# Reading a nanobody interface, mutation by mutation

The target is OLC1v1007935C1 from Oldenlandia corymbosa var. corymbosa, possibly a single domain of it: MTCFTPNSVTITLILIIRLWCGFVNSTPNTTIDKEVCSGGTYLAGDPYTNSVAYVLDEVMINTPYSPGYQYGVFSPFLNSPALGFGGCAQFLSPLECSSCMVAAFNEVLKRCCGYVSGAVILTDCSIGYKDIEPDL

The starting binder is a nanobody (VHH): EVQLVESGGGLVQAGGSLRLFCAASGFTDSDSEDAWLRQAPGKRREWVALINAGGGTYYADSVKDRFTISRDNAKNTVSLQMNSLKPEDTAIYFCARLDPSPEVLWGQGTQVTVSS

Folding the sequences together gives this model.
Amino acid sequence: MTCFTPNSVTITLILIIRLWCGFVNSTPNTTIDKEVCSGGTYLAGDPYTNSVAYVLDEVMINTPYSPGYQYGVFSPFLNSPALGFGGCAQFLSPLECSSCMVAAFNEVLKRCCGYVSGAVILTDCSIGYKDIEPDL
Amino acid sequence: EVQLVESGGGLVQAGGSLRLFCAASGFTDSDSEDAWLRQAPGKRREWVALINAGGGTYYADSVKDRFTISRDNAKNTVSLQMNSLKPEDTAIYFCARLDPSPEVLWGQGTQVTVSS
């Protein structure tokens, strides 16, 4: 999609061109580059289900408004803790990052359902979750 | 390279108090999630307390109302105030930090021993 460049046009036309150029580059690329599901499985009734849902929700919602388009979070359910993480390509607007993160969220849930750890990497963003195991 | 260093552990009588500190080097923690965990001999590690980036605090049931997690962003430290200590609180205590990076940083641990 092409943007119109400003030239010897009226102020009204310049404002219209700037508005149109702002919308032209709004589509994130949500093509799946990689998926990783690992660490064994858990059943739907497991309390870990709540931890995964919490961190994936928080990552999806907050990544577009986080410095550097990177976000990480611990779940607050300390009996079954999880870590969530995600990021967006720097050239995306916050709206485009949000759209990409929704797609990533849906894909990781679809593809890694029931796995203890899971991540999907789309061309323009990524999301993931894992259990927290210290290396002791 | 970022490191976490715990301090403040030691031997204390049951009913006593200790305050643990976790000092971080090398970066600001304005977006960090911080936690304390513990591991007793022969047992699995358990989460003790969490302070999220927004300042919300969460505690394991076994320490609720006795322990308080807090963070001082200016000093880049996280602390755990432990009151009314019991022999079952005896463990190596670890701090952990999640910066905006997807990696969890771990401390080396500090021993807390509560005598009966």

The site centres on a target strand carrying Gly72, Val73 and Phe74, with Leu83 and Phe85 nearby. Loops contribute Pro76, Leu78, Pro81, Ile132 and Pro134. The binder meets this largely nonpolar surface with its three CDR loops and part of its framework.

Residues are numbered sequentially along each chain, not by an antibody scheme. All structures and binding effects here come from prediction, not measurement. The starting binder is the first running best.

## Trial 1: Asp31 to Gly

Q: Binder Asp31, in CDR1, has no steady contact with the target. What does mutating it to Gly do to the strength of the complex?

A: Nothing notable, by prediction. Gly31 makes no steady contact either, and binder Leu50 loses touch with target Pro76. The acidic side chain probably contributes little. Asp31 stays.

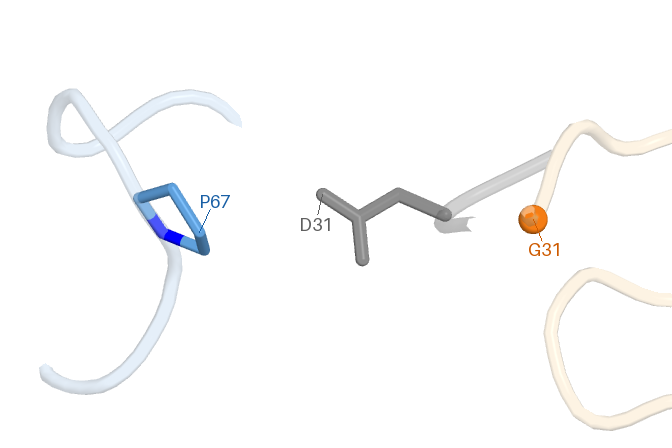
Asp31 to Gly near target Pro67, with the old side chain gray, the new one orange and target residues blue. Dashes in these pictures mark polar contacts in a single prediction; the text goes by what most predictions agree on, which may be fewer bonds.

## Trial 2: Tyr58 to Phe and Leu98 to Phe

Q: Binder Tyr58, in CDR2, rests on target Pro76, while Leu98, in CDR3, lies against target Gly72, Val73, Phe74 and Leu83. Where does a variant with Phe at both positions stand relative to the running best?

A: Far behind in predicted binding, with no reliable placement on the target. One mutation removes a hydroxyl and the other adds bulk, but this trial cannot separate their effects. Neither is kept.

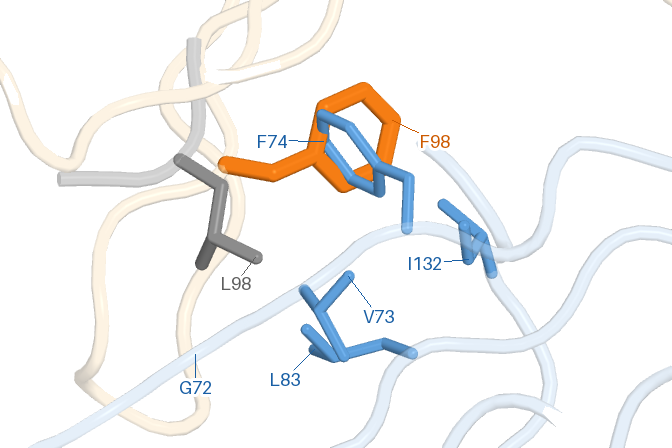
Leu98 to Phe, overlaid on the earlier pose, with target Gly72, Val73, Phe74, Leu83 and Ile132.

## Trial 3: Glu33 to Leu and Leu50 to Trp

Q: Binder Glu33, in CDR1, touches target Val73 and Phe74. Leu50, in CDR2, touches target Phe74, Pro76 and Leu78. How would Leu at 33 and Trp at 50 change the interaction?

A: They would greatly weaken it, the prediction says, and no convincing complex emerges. Losing a polar group, crowding the site with tryptophan, or both could be responsible. The pair is dropped.

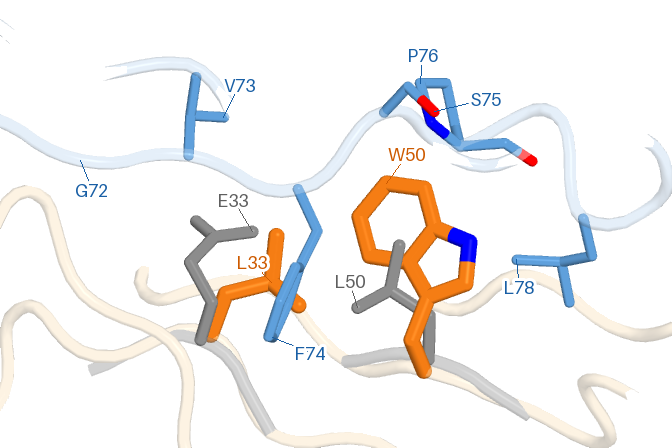
Glu33 to Leu and Leu50 to Trp, overlaid on the earlier pose, with target Gly72 through Pro76 and Leu78.

## Trial 4: Leu98 to Phe

Q: Binder Leu98 sits against target Gly72, Val73, Phe74 and Leu83. Does Phe here, on its own, impair binding?

A: Yes, predicted binding is severely impaired, and the binder's position becomes uncertain. This mutation alone is enough to account for trial 2. Both side chains are hydrophobic, so shape is the likely problem: a flat ring may not fit where branched leucine does. Leu98 remains.

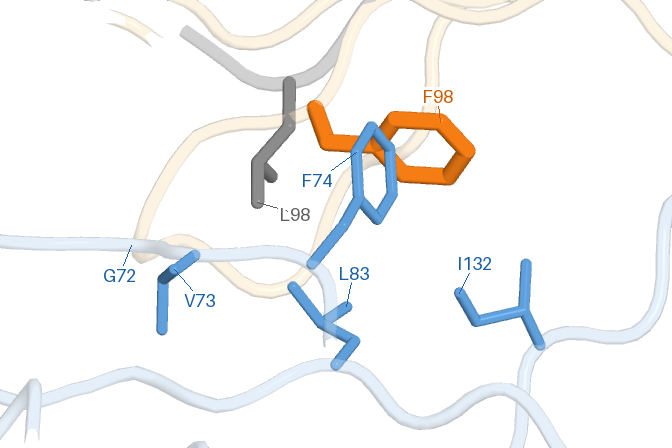
Leu98 to Phe, overlaid on the earlier pose, beside target Gly72, Val73, Phe74, Leu83 and Ile132.

## Trial 5: Pro102 to Gly

Q: Binder Pro102, in CDR3, leans on target Phe85. Does mutating it to Gly damage the interface?

A: No, it is predicted to benefit binding. Gly102 only grazes target Leu83, Phe85 and Lys130, but binder Pro100 now reaches target Gln70. Trading rigid proline for flexible glycine may let the loop settle more comfortably. This variant becomes the running best.

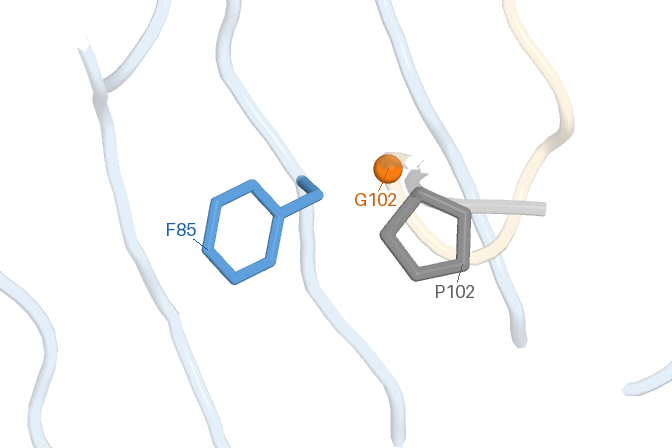
Pro102 to Gly beside target Phe85.

## Trial 6: Glu33 to Gln

Q: In the running best, binder Glu33 touches target Val73 and Phe74 and hydrogen-bonds to the Phe74 backbone. Does Gln help or harm?

A: It harms predicted binding greatly. Gln33 keeps those contacts and adds a hydrogen bond to the target Gly72 backbone, while binder Pro100 loses target Gln70. The local contacts do not explain so large a drop. Perhaps the charge matters, since a carboxylate accepts hydrogen bonds more strongly than an amide. Glu33 is retained.

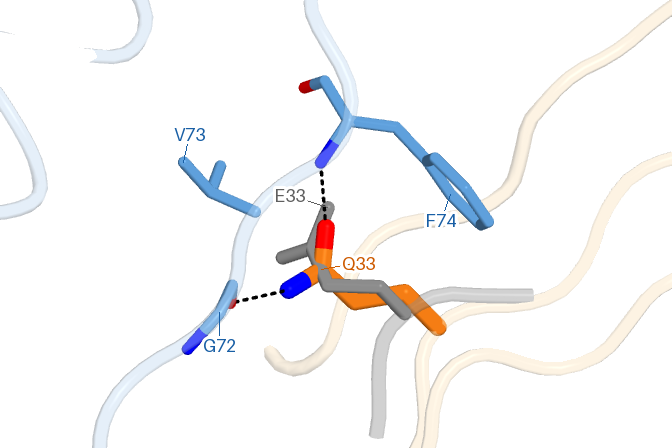
Glu33 to Gln with target Gly72, Val73 and Phe74.

## Trial 7: Leu50 to Tyr

Q: Binder Leu50 now nestles against target Phe74 and Leu78. What does Tyr at this position do to the strength of the complex?

A: It weakens the modelled complex sharply, leaving no dependable binding geometry. A long ring with a polar tip probably suits this nonpolar spot poorly, and the tryptophan of trial 3 may also be too large. Leu50 stays.

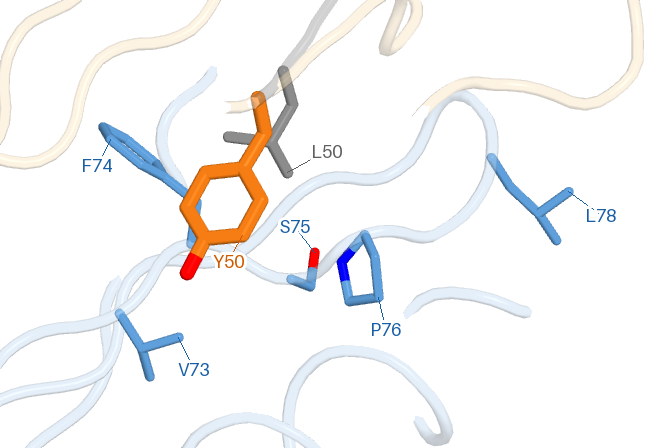
Leu50 to Tyr with target Val73 through Pro76 and Leu78.

## Trial 8: Glu33 to Met

Q: Binder Glu33 lies along target Val73 and Phe74 and bonds to the latter's backbone. Where does a Met variant stand relative to the running best?

A: Far behind, as computed, and without a settled position on the target. Methionine offers similar reach but no charge and little hydrogen bonding. With Gln also faring badly, the carboxylate itself seems important. Met is set aside.

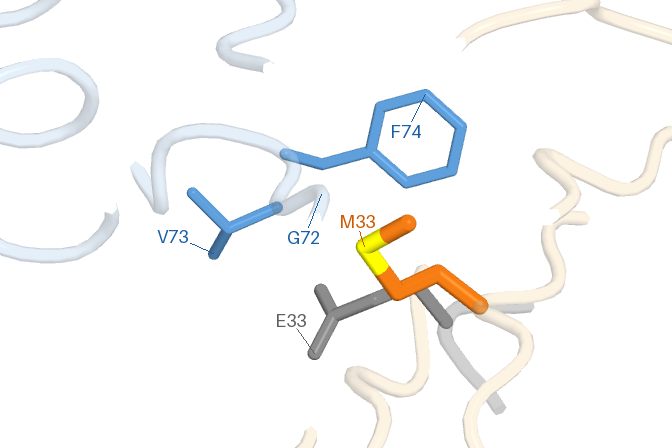
Glu33 to Met with target Gly72, Val73 and Phe74.

## Trial 9: Leu50 to His and Gly102 to Lys

Q: Binder Leu50 contacts target Phe74 and Leu78, and Gly102 skims target Leu83, Phe85 and Lys130. How would His at 50 and Lys at 102 change the interaction?

A: They are expected to weaken it greatly, and no trustworthy arrangement is found. Histidine puts a polar ring among hydrophobic neighbours, while lysine restricts the loop and may bring positive charge near target Lys130. Either could be responsible, and neither is adopted.

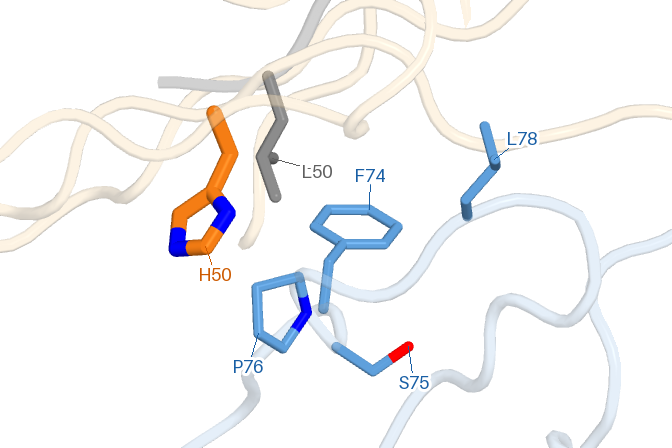
Leu50 to His with target Phe74, Ser75, Pro76 and Leu78.

## Trial 10: Tyr58 to Phe and Pro100 to Ala

Q: Binder Tyr58 touches target Pro76, and Pro100, in CDR3, touches target Gln70. Do Phe at 58 and Ala at 100 impair binding?

A: Yes, predicted binding is impaired. Both new residues keep their partners. Elsewhere, binder Trp106 gains target Pro134 and binder Val104 loses target Phe74. That loss may matter, but the contacts offer no clear explanation and do not single out either mutation. The running best stands.

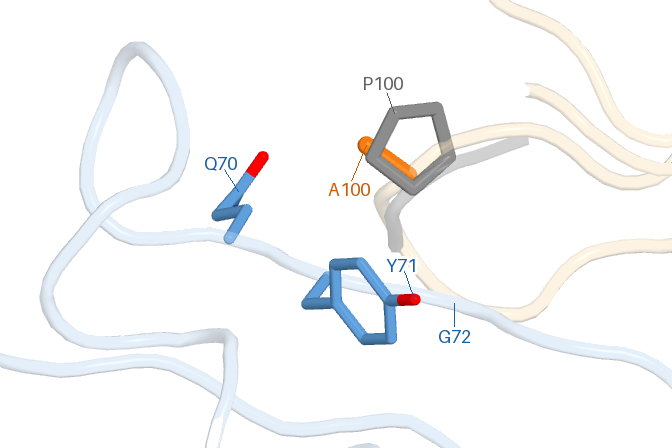
Pro100 to Ala with target Gln70, Tyr71 and Gly72.

## Trial 11: Leu98 to Ala and Pro100 to Gly

Q: Binder Leu98 covers target Gly72, Val73, Phe74 and Leu83, while Pro100 meets target Gln70. Do Ala at 98 and Gly at 100 damage the interface?

A: Yes, binding is predicted to suffer badly. Ala98 retains only Phe74, and Gly100 merely brushes the target around Gln70 and Phe85. Binder Ala35 gains Phe74 and Trp106 gains Ile132, but Leu50 loses Leu78. Shrinking both side chains probably leaves the interface underfilled. Both mutations are discarded.

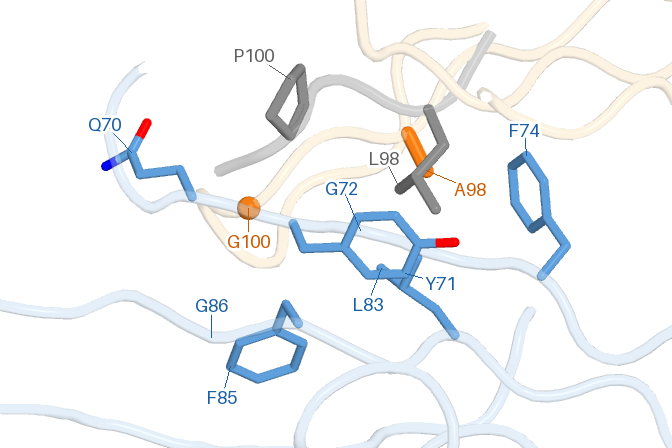
Leu98 to Ala and Pro100 to Gly with target Gln70, Tyr71, Gly72, Phe74, Leu83, Phe85 and Gly86.

## Trial 12: Asp99 to Leu and Pro100 to Arg

Q: Binder Asp99, in CDR3, has no steady target contact, and Pro100 touches target Gln70. Do Leu at 99 and Arg at 100 help or harm?

A: They help, according to the prediction. Arg100 lies against target Pro67 and Gln70, and its backbone hydrogen-bonds to the backbone of target Tyr71 and Gly72. Leu99 just grazes target Gly72, and binder Leu98 gives up target Leu83.

Pairing with the target strand probably contributes. Proline has no backbone NH to donate, yet the Ala and Gly variants show no such bonds, so arginine's long side chain or the change at 99 may be needed too. The pair shares the credit and joins Gly102 in the new running best.

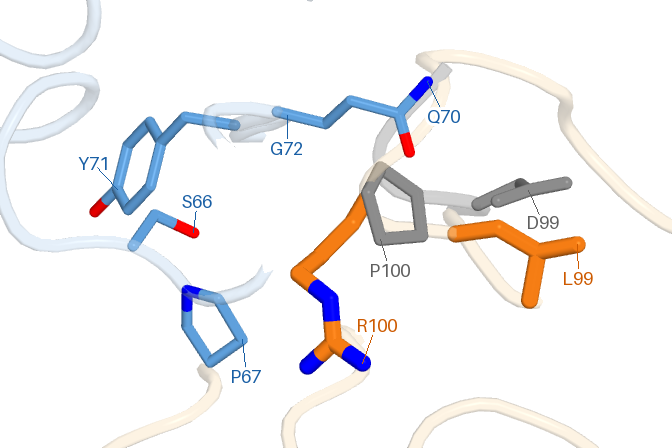
Asp99 to Leu and Pro100 to Arg with target Ser66, Pro67, Gln70, Tyr71 and Gly72.

## Trial 13: Glu33 to Gln and Leu98 to Ala

Q: Binder Glu33 touches target Val73 and Phe74 and bonds to the Phe74 backbone. Leu98 now contacts target Gly72, Val73 and Phe74. What do Gln at 33 and Ala at 98 do to the strength of the complex?

A: They greatly weaken it in the prediction, which cannot place the binder reliably. Removing both charge and bulk probably undermines the hold on the same short strand. Neither mutation is kept.

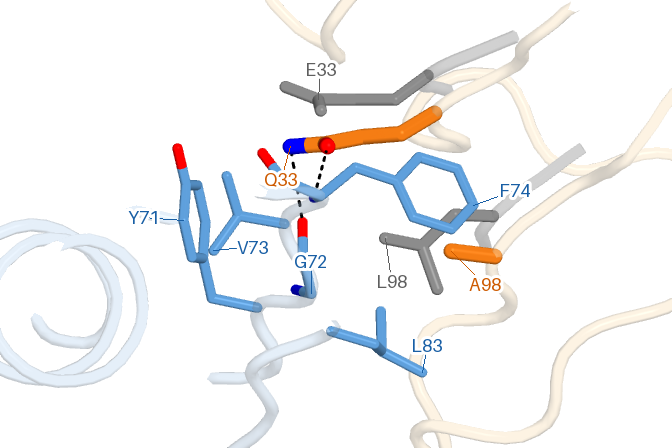
Glu33 to Gln and Leu98 to Ala with target Tyr71 through Phe74 and Leu83.

## Trial 14: Leu98 to Ala and Glu103 to Gly

Q: Binder Leu98 rests on target Gly72, Val73 and Phe74, whereas Glu103, also in CDR3, has no steady contact. Where does a variant with Ala98 and Gly103 stand relative to the running best?

A: Far behind in computed binding, with no credible docked structure. Lost leucine packing is the likelier cause, though glycine could also loosen the loop. The running best is unchanged.

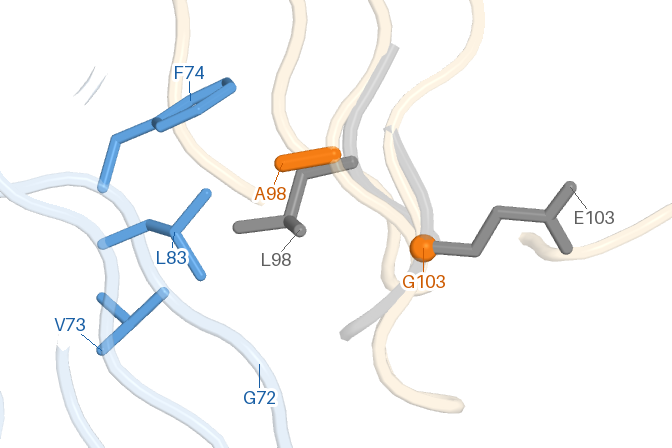
Leu98 to Ala and Glu103 to Gly, overlaid on the earlier pose, with target Gly72, Val73, Phe74 and Leu83.

## Trial 15: Leu98 to Ala

Q: Binder Leu98 spans target Gly72, Val73 and Phe74. How would Ala alone change the interaction?

A: It would weaken predicted binding greatly. Ala98 reaches only Phe74, and a new contact between binder Val104 and target Leu83 does not compensate. Alanine appears too small here, just as phenylalanine appears too bulky. Leu98 stays.

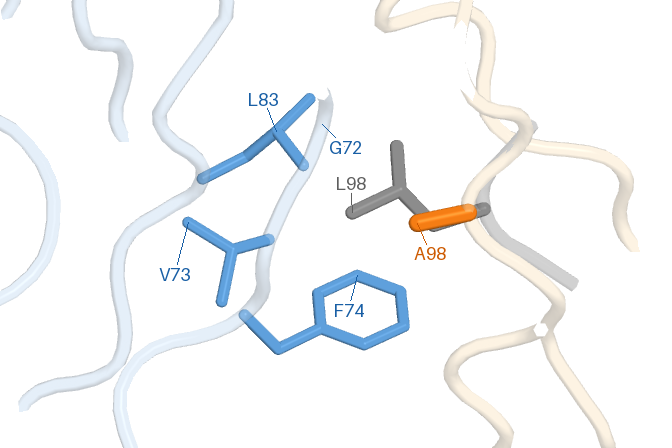
Leu98 to Ala with target Gly72, Val73, Phe74 and Leu83.

## What this target wants from a binder

The overall best comes from trial 12 and carries Asp99 to Leu, Pro100 to Arg and Pro102 to Gly. It is predicted to bind far better than the starting design, with a confidently modelled interface.

Its sequence is: EVQLVESGGGLVQAGGSLRLFCAASGFTDSDSEDAWLRQAPGKRREWVALINAGGGTYYADSVKDRFTISRDNAKNTVSLQMNSLKPEDTAIYFCARLLRSGEVLWGQGTQVTVSS

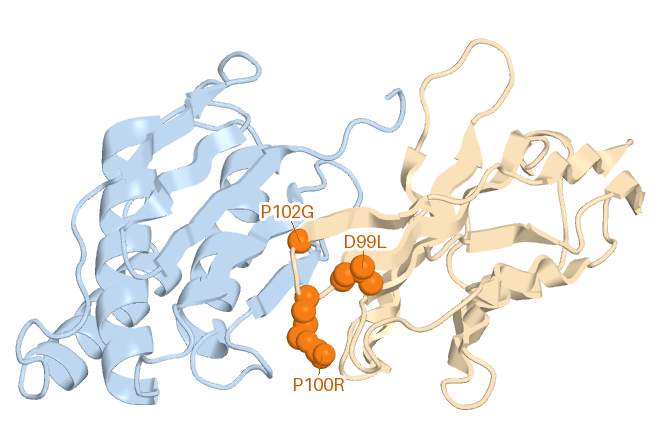
The final complex, with the target pale blue, the binder pale orange and side chains that differ from the start as orange spheres.

The predictions favor a close fit around target Phe74, which binder Glu33, Trp47, Leu50, Leu98 and Val104 all touch. They prefer glutamate at 33, bonded to the target backbone, and medium-sized, branched leucines at 50 and 98. In CDR3 they favor flexible Gly102 and the combination of Leu99 and Arg100, which brings backbone pairing with target Tyr71 and Gly72.

Binder Tyr58 supplies a ring against target Pro76. In the framework, Trp47 also covers target Leu78, Pro81 and Ile132, Trp106 meets Ile132, and Leu37 and Arg45 contact Pro134, with Arg45 bonding to its backbone. No trial mutates these framework positions, so their preferences remain open.

The predictions argue against neutral replacements at 33, rings at 50, and either alanine or phenylalanine at 98. Even on this nonpolar site, they favor matching shape and hydrogen bonds over simply adding hydrophobic bulk.